The starting design was a nanobody (VHH) set against a stress-response A/B barrel domain-containing protein from Microbotryomycetes, where it covered a helical stretch and the adjoining strand.

Target sequence: MVVHHIVLFKLKPELTQEQRDTFLPICQEGLAKVPYGTSDAMGPPIYDAKAAGYEYGLYRQLKDIEEFQAYRACPEHMSLITGIVAERVAEMVSFQIEA

Starting nanobody: QVQLVESGGGLVQPGGSLRLSCAASGFTFGDEEVLFSGWFRQAPGQGLEAVAAIFDGGDILYYADSVKGRFTISRDNSKNTLYLQMNSLRAEDTAVYYCAALRPADPDSSTFRFYWGQGTLVTVSS

Folding the sequences together gives this model.
Amino acid sequence: MVVHHIVLFKLKPELTQEQRDTFLPICQEGLAKVPYGTSDAMGPPIYDAKAAGYEYGLYRQLKDIEEFQAYRACPEHMSLITGIVAERVAEMVSFQIEA
Amino acid sequence: QVQLVESGGGLVQPGGSLRLSCAASGFTFGDEEVLFSGWFRQAPGQGLEAVAAIFDGGDILYYADSVKGRFTISRDNSKNTLYLQMNSLRAEDTAVYYCAALRPADPDSSTFRFYWGQGTLVTVSS
């Protein structure tokens, strides 16, 4: 069954406005290099007041749990986690469903 | 209260070795809920660089290209300590080294947070 991978990000409060503004395009560029998963969507919430402080959301489909594990373990994804995510993200929710 | 404390930094000659330690309190590195634990470094006037990391239970390891073959990350669950063994050190390895972990903010929280140590200085010089 397809894995629907959902991530919500809260950025570090001390970031400059430029660091906040460039988070999305840098993540999108990095995600495009990841060789696993399809149907990407990433962006800010439509309704800030209902977003519980999350500033960006990410959606990606993996064909099954095995592809999801390959996605998590690949060098391109690890580079995102150890790079811009570690540098700019204070907190995140990571949530997966099979449907 | 989550805390990470680095130790083992110091002055070493090129070609030498050091072992960094990061003692954790308030959580266990081996806990299934810890998504990431690792070492970062920052040289004077430079940005933060990821050095080595352990993902998901310890079976998945990351190393920066600049340290592959020279550095080894490991974890001792009985001491709740993360290690970085640094061999064949070069002047370019001079930096403050930080321990970090990505884990739940509280025992009951579904939100993950990055936690950072205060850093330990490594100087590689003749």
């Amino acid at each position: 069954m397809v894995v629907h991978h959902i991530v919500l990000f809260k950025l570090k409060p001390e970031l400059t406005q430029e660091q906040r503004d460039t988070f999305l395009p840098i993540c999108q560029e990095g995600l495009a290099k990841v060789p696993y998963g399809t149907s990407d969507a990433m962006g800010p919430p439509i309704y800030d007041a209902k977003a519980a402080g999350y500033e960006y959301g990410l959606y990606r489909q993996l064909k099954d749990i095995e592809e999801f594990q390959a996605y998590r373990a690949c060098p391109e994804h690890m580079s995102l986690i150890t790079g811009i995510v570690a540098e700019r993200v204070a907190e995140m929710v990571s949530f997966q469903i099979e449907a | 209260q989550v805390q990470l404390v680095e130790s083992g930094g110091g002055l070493v000659q090129p070609g030498g070795s050091l072992r960094l330690s990061c003692a954790a309190s308030g959580f266990t590195f081996g806990d299934e809920e810890v998504l990431f634990s690792g070492w970062f470094r920052q040289a004077p006037g430079q940005g933060l660089e990821a050095v080595a990391a352990i993902f998901d239970g310890g079976d998945i390891l990351y190393y920066a290209d600049s340290v592959k073959g020279r550095f080894t990350i490991s974890r001792d669950n009985s001491k709740n300590t993360l290690y970085l063994q640094m061999n064949s050190l070069r002047a370019e390895d001079t930096a403050v080294y930080y321990c970090a972990a990505l884990r739940p903010a509280d025992p009951d929280s579904s939100t993950f947070r990055f936690y950072w140590g205060q850093g330990t200085l490594v100087t590689v010089s003749s």

With each chain numbered sequentially, the binder's Phe36 (CDR1), Phe55, Ile60 and Tyr62 (CDR2) together covered target Ala73, Met78, Ile81 and Thr82, and its Asp56 formed a salt bridge with target Arg72. Framework residues Phe40, Ala50 and Trp116 lay over target Thr82 and Ala86. In CDR3, Phe112 and Phe114 made backbone hydrogen bonds to target Met92 and Ala90, while Arg113 paired with target Glu91. All structures and outcomes described here were predicted computationally, and none was verified by experiment. Each step edited the best design so far, called the reference, and was compared with it.

Step 1 applied F36D+D56R+S110N+F114M, and predicted binding was much weaker. The nanobody could no longer be placed reliably. Binder Asp36 put a charge where a ring had covered target Ile81, and Arg56 replaced the acidic partner of target Arg72 with a like charge. Either could have been costly, but the four edits were not separated.

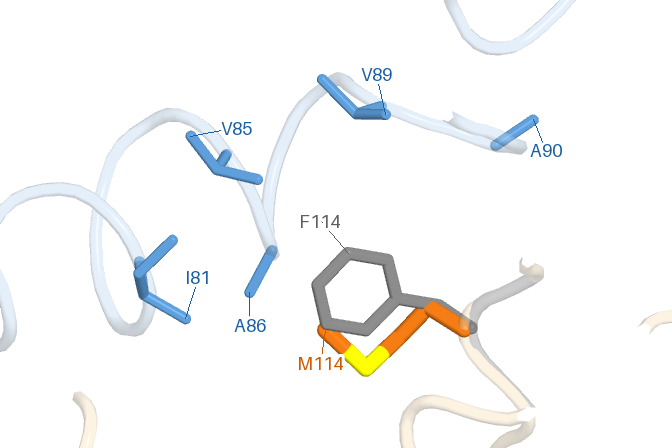
F114M, with the variant laid onto the earlier pose, showing the old side chain in gray, the new in orange and target residues including Val85, Ala86 and Val89 in blue. The close-ups each come from a single predicted structure, whose polar contacts are dashed; only those that persist from model to model count as bonds in the text.

With F55L alone, in step 2, the design was far less likely to bind, by the model, and had no dependable pose. Binder Phe55 had spanned target Met78, Ile81 and Thr82. Leucine is also hydrophobic, so the loss suggested that this patch needed the breadth of the ring.

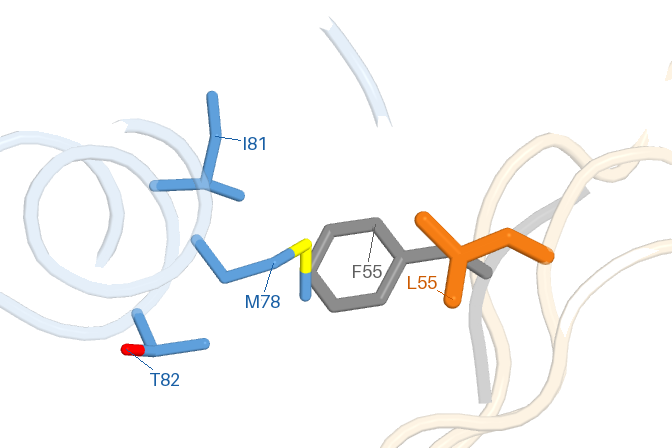
F55L beside target Met78, Ile81 and Thr82.

In step 3, F55I+F112Y, the modelled interface deteriorated. Binder Tyr112 kept its backbone bond and added packing against target Met92 and Ser94. However, Ile55 reached only target Met78, and binder Phe36 slipped off target Ile81, so the helical losses probably outweighed any gain on the strand.

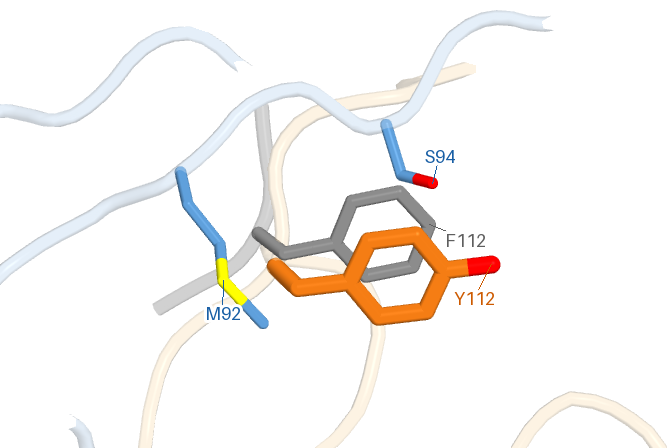
F112Y with target Met92 and Ser94.

Step 4 combined A53L+I60W+F112W+F114V and was predicted to bind far worse. No trustworthy pose remained to show why. Three side chains grew and may have crowded the interface, while valine shortened the binder residue that had covered target Val85, Ala86 and Val89.

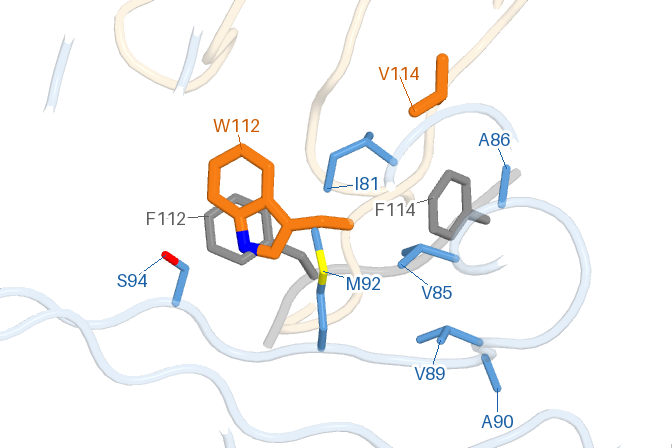
F112W+F114V near target Val85, Ala86, Val89, Met92 and Ser94.

T111S+R113E, in step 5, made predicted binding much weaker and left the placement uncertain. Both original binder residues had rested against target Glu91, with Arg113 forming a salt bridge. Turning that attraction into repulsion was a plausible cause, although the lost threonine methyl group may also have mattered.

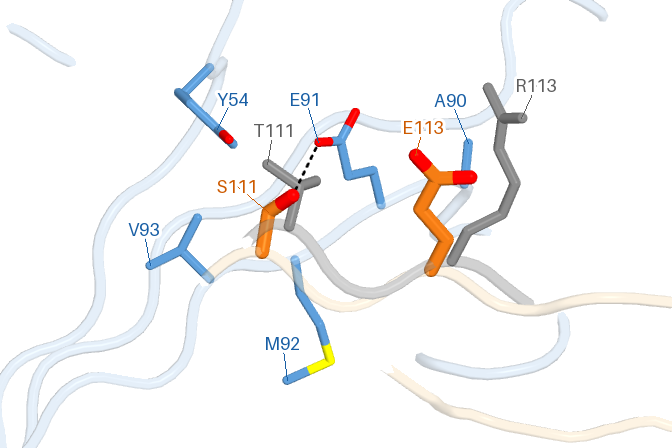
T111S+R113E around target Glu91, with Tyr54 and Val93.

The step 6 variant, F55I+Y62F, was predicted to bind worse. Binder Ile55 again held target Met78 without reaching Ile81 or Thr82, and binder Phe62 kept target Thr82 but lost Met78. Both edits thus thinned the packing over the helical face.

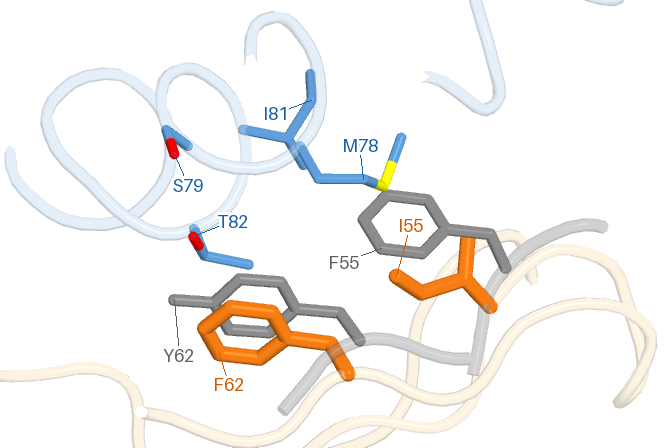
F55I+Y62F against target Met78, Ser79, Ile81 and Thr82.

Step 7 introduced L102I, and predicted binding was weaker. Binder Leu102 had only grazed target Met92, whereas isoleucine packed against it. The contacts therefore did not explain the decline.

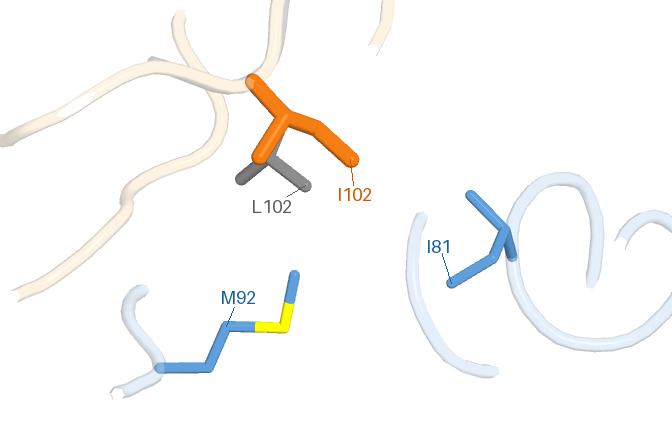
L102I near target Ile81 and Met92.

After F55V in step 8, the modelled interface deteriorated. Like isoleucine, valine touched target Met78 and gave up Ile81 and Thr82. This single edit supported the inference that an aliphatic side chain could not bridge the patch as phenylalanine did.

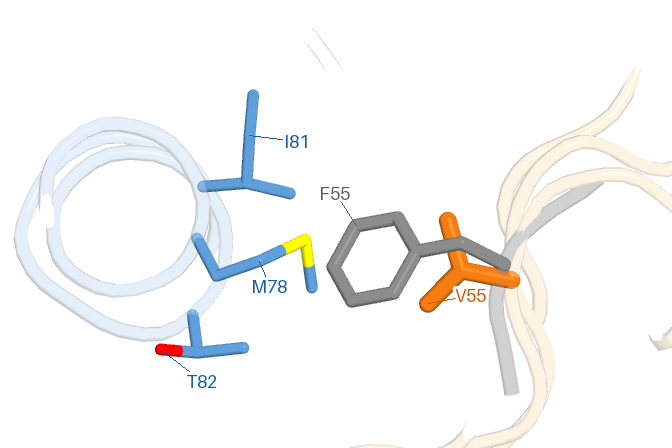
F55V facing target Met78, Ile81 and Thr82.

F112A+R113L, step 9, left the design less likely to bind, by the model. The backbone bond from binder position 112 to target Met92 survived removal of the ring. Binder Leu113 still lay against target Glu91 but could form no salt bridge, the clearest loss in this pair.

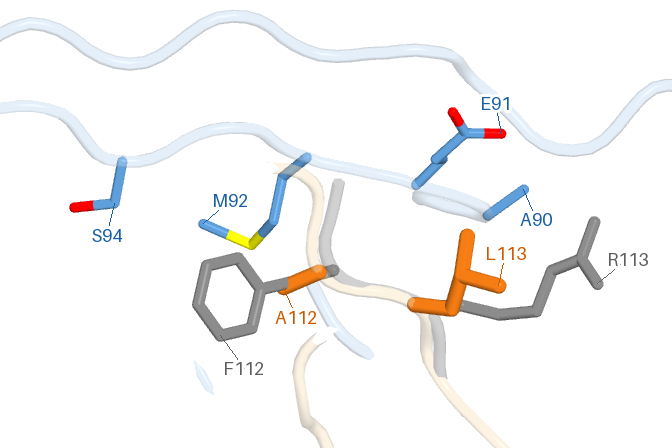
F112A+R113L along target Ala90, Glu91, Met92 and Ser94.

Step 10 introduced L35Y, and predicted binding was stronger. In CDR1, Leu35 had scarcely reached target Arg72, whereas tyrosine packed against both Arg72 and Ile81. An aromatic ring can lie along an arginine while covering a hydrophobic neighbour, which probably suited this mixed surface. The variant became the reference.

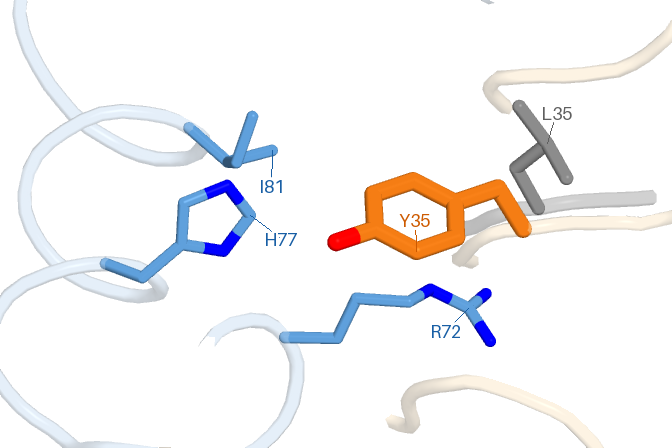
L35Y among target Arg72, His77 and Ile81.

With F29L+F112Y in step 11, the modelled interface improved. Binder position 29 had no lasting target contact before or after, and Tyr112 kept the backbone bond to target Met92 and the packing on Ser94 that phenylalanine made in the reference. Elsewhere, binder Tyr35 gained a hydrogen bond to target His77. The benefit may have been indirect and could not be assigned to either edit; both were carried forward.

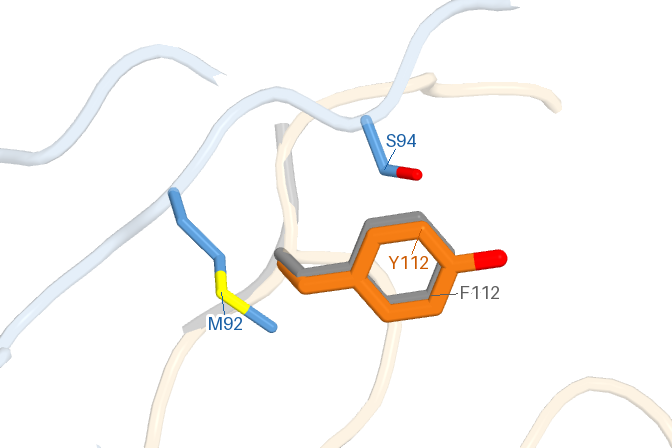
F112Y next to target Met92 and Ser94.

The D31G variant of step 12 was predicted to bind worse. Neither residue at this CDR1 position held steady contact with the target, but binder Tyr35 lost its hydrogen bond to target His77. Glycine may have loosened the loop that presented the tyrosine.

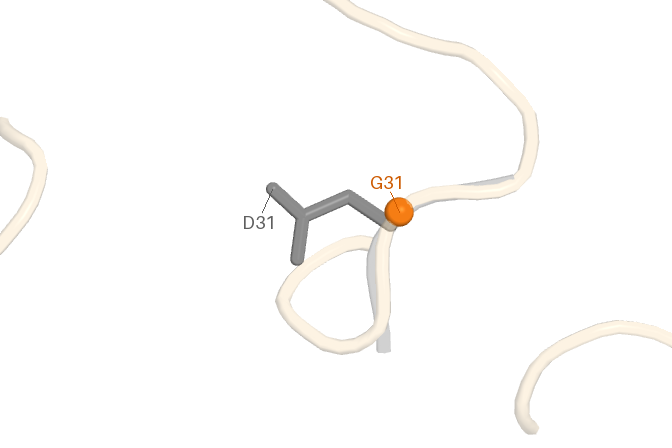
D31G, with no target residue close enough to be drawn.

Step 13 paired S110G+F114W and gave weaker predicted binding. In the reference, binder Ser110 made a backbone hydrogen bond to target Ser94, which was lost here. Trp114 kept the contacts of phenylalanine and added target Ile81, yet binder Phe36 lost that same residue, perhaps displaced by the larger ring. Binder Tyr112 also came away from target Ser94.

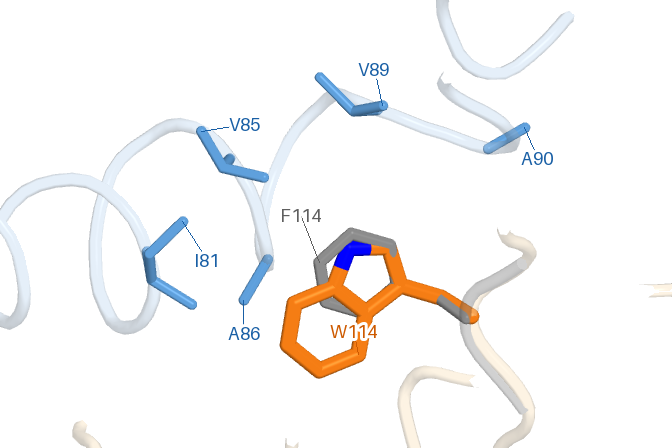
F114W with target Ile81, Val85, Ala86, Val89 and Ala90.

In step 14, S110G alone made the modelled interface deteriorate. Target Ser94 again lost both the backbone bond and the packing from binder Tyr112, although binder Thr111 gained contact with target Val93. Since the bond involved only main-chain atoms, glycine's flexibility may have made the pairing less secure.

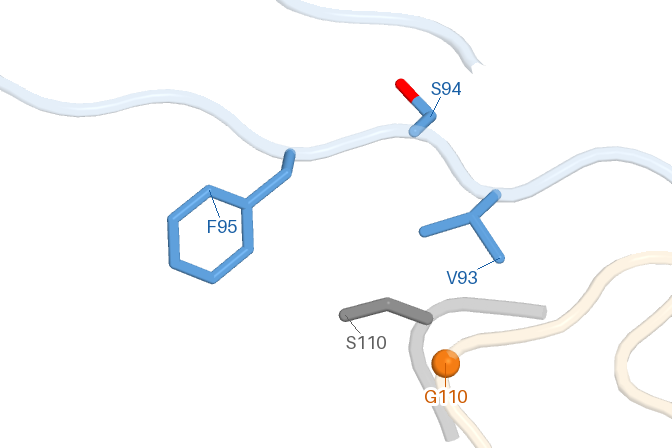
S110G beside target Val93, Ser94 and Phe95.

R103I, in step 15, left predicted binding essentially unchanged. This CDR3 position had no persistent target contact with either side chain. Binder Tyr35 took up packing on target Met92 as binder Leu102 lost it, and the hydrogen bond to target His77 disappeared, suggesting that it was dispensable. The reference was retained.

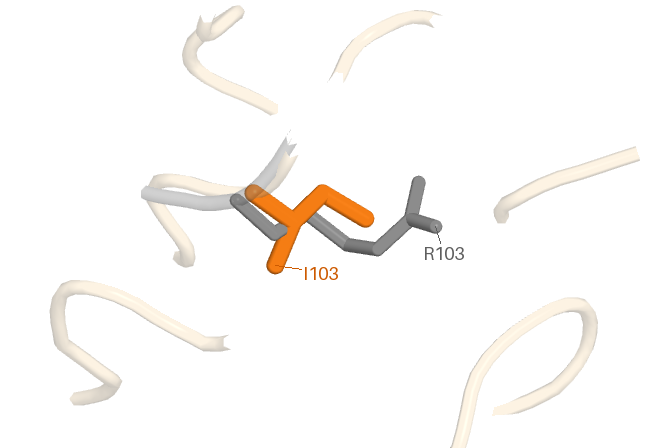
R103I, with no target residue near enough to appear.

Step 16 applied Y35N+F55V+S110I+T111E, and the design was far less likely to bind, by the model. Binder Asn35 merely brushed target Arg72, Val55 held only target Met78, and Ile110 traded the backbone bond to target Ser94 for packing on Val93. Binder Glu111 gained a salt bridge to target Lys10 and a hydrogen bond to target Tyr54, but sat near the like charge of Glu91. The new polar contacts apparently could not offset the losses.

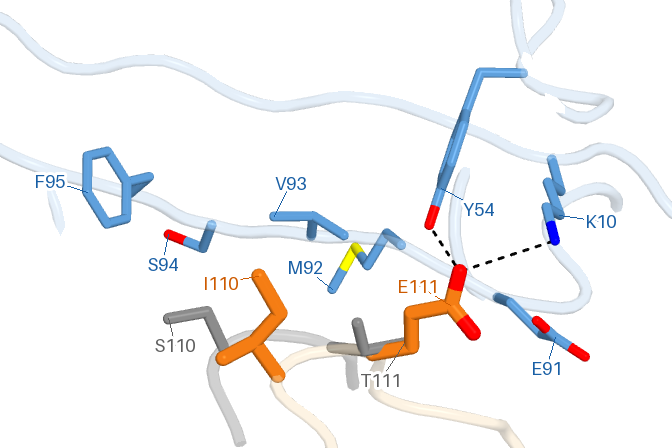
S110I+T111E near target Lys10, Tyr54, Glu91, Val93 and Ser94.

For F55L+T111I in step 17, predicted binding was weaker. Binder Ile111 rested on target Glu91 as threonine had, while Leu55 kept target Met78 and lost Ile81 and Thr82. Given the earlier replacements of Phe55, the missing ring was the likelier cause.

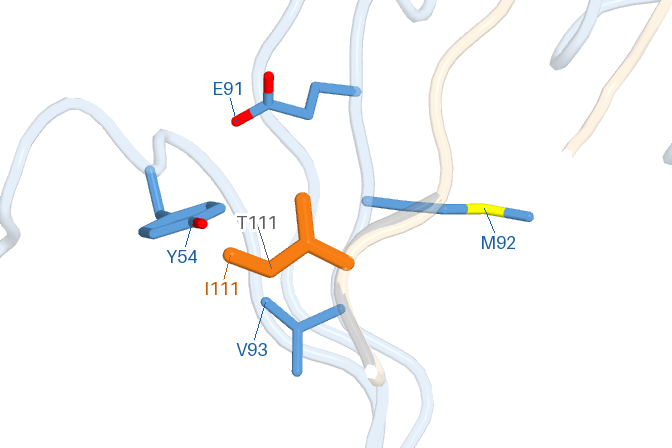
T111I with target Tyr54, Glu91, Met92 and Val93.

Step 18 combined D59G+R103I+A105V+T111L and was predicted to bind better. Binder positions 59, 103 and 105 made no steady target contact before or after, and Leu111 only skimmed target Tyr54, Glu91, Met92 and Val93, where threonine had packed on Glu91. Binder Tyr62 gained packing on target Met78, and the shifts around Tyr35 and Leu102 seen with R103I alone recurred. These contacts did not clearly explain the gain or single out an edit. All four were carried forward.

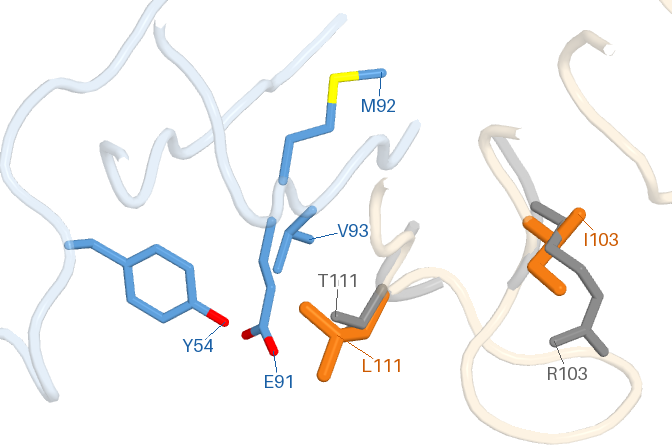
R103I+T111L, shown with target Tyr54, Glu91, Met92 and Val93.

With F36A+G58R+S109L+S110G in step 19, the modelled interface deteriorated. Binder Ala36 no longer reached target Ile81, and Arg58 brought a positive charge close to target Arg72. Binder Leu109 made only glancing contact with the strand, while Gly110 this time kept the backbone bond to target Ser94. The lost ring and the repulsion were plausible causes, though neither was isolated.

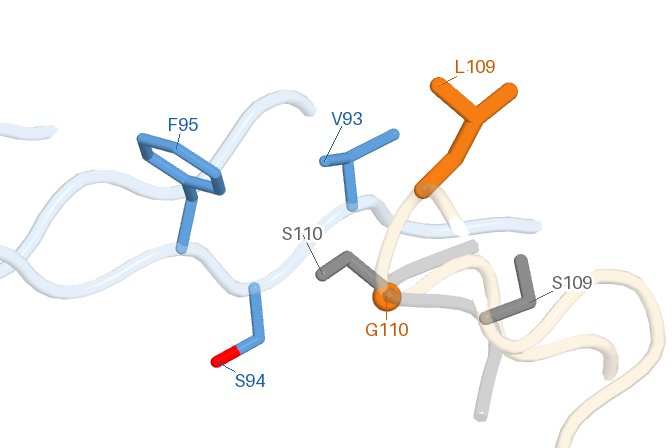
S109L+S110G along target Val93, Ser94 and Phe95.

The best design overall came from step 18 and carried F29L+L35Y+D59G+R103I+A105V+T111L+F112Y. It was predicted to bind far better than the starting nanobody, and its interface was modelled with confidence.

Final nanobody: QVQLVESGGGLVQPGGSLRLSCAASGFTLGDEEVYFSGWFRQAPGQGLEAVAAIFDGGGILYYADSVKGRFTISRDNSKNTLYLQMNSLRAEDTAVYYCAALIPVDPDSSLYRFYWGQGTLVTVSS

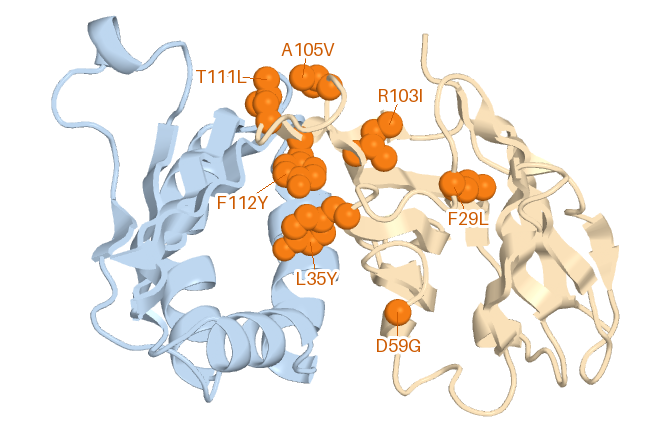
The whole final complex, with the target in pale blue, the binder in pale orange and side chains that differ from the start as orange spheres.

The predictions favored a binder that covered the target's helical face with aromatic side chains. The clearest evidence was for binder Phe55, spanning target Met78, Ile81 and Thr82, and binder Tyr35, against target Arg72, Ile81 and Met92. Binder Phe36, Ile60 and Tyr62 extended that cover, and Phe114 lay over target Val85, Ala86 and Val89, although these four were edited only in combinations. The framework contacts were never varied.

Along the target strand, the model favored backbone pairing through binder positions 110, 112 and 114, with serine preferred to glycine at 110 and tyrosine accommodated at 112. It also appeared to favor complementary charges, with binder Asp56 facing target Arg72 and binder Arg113 facing target Glu91. By these predictions, the changes to avoid were smaller aliphatic residues at binder position 55, glycine at 31 or 110, isoleucine at 102 and, less certainly, replacement of Phe36 or Phe114 and like charges near target Arg72 or Glu91.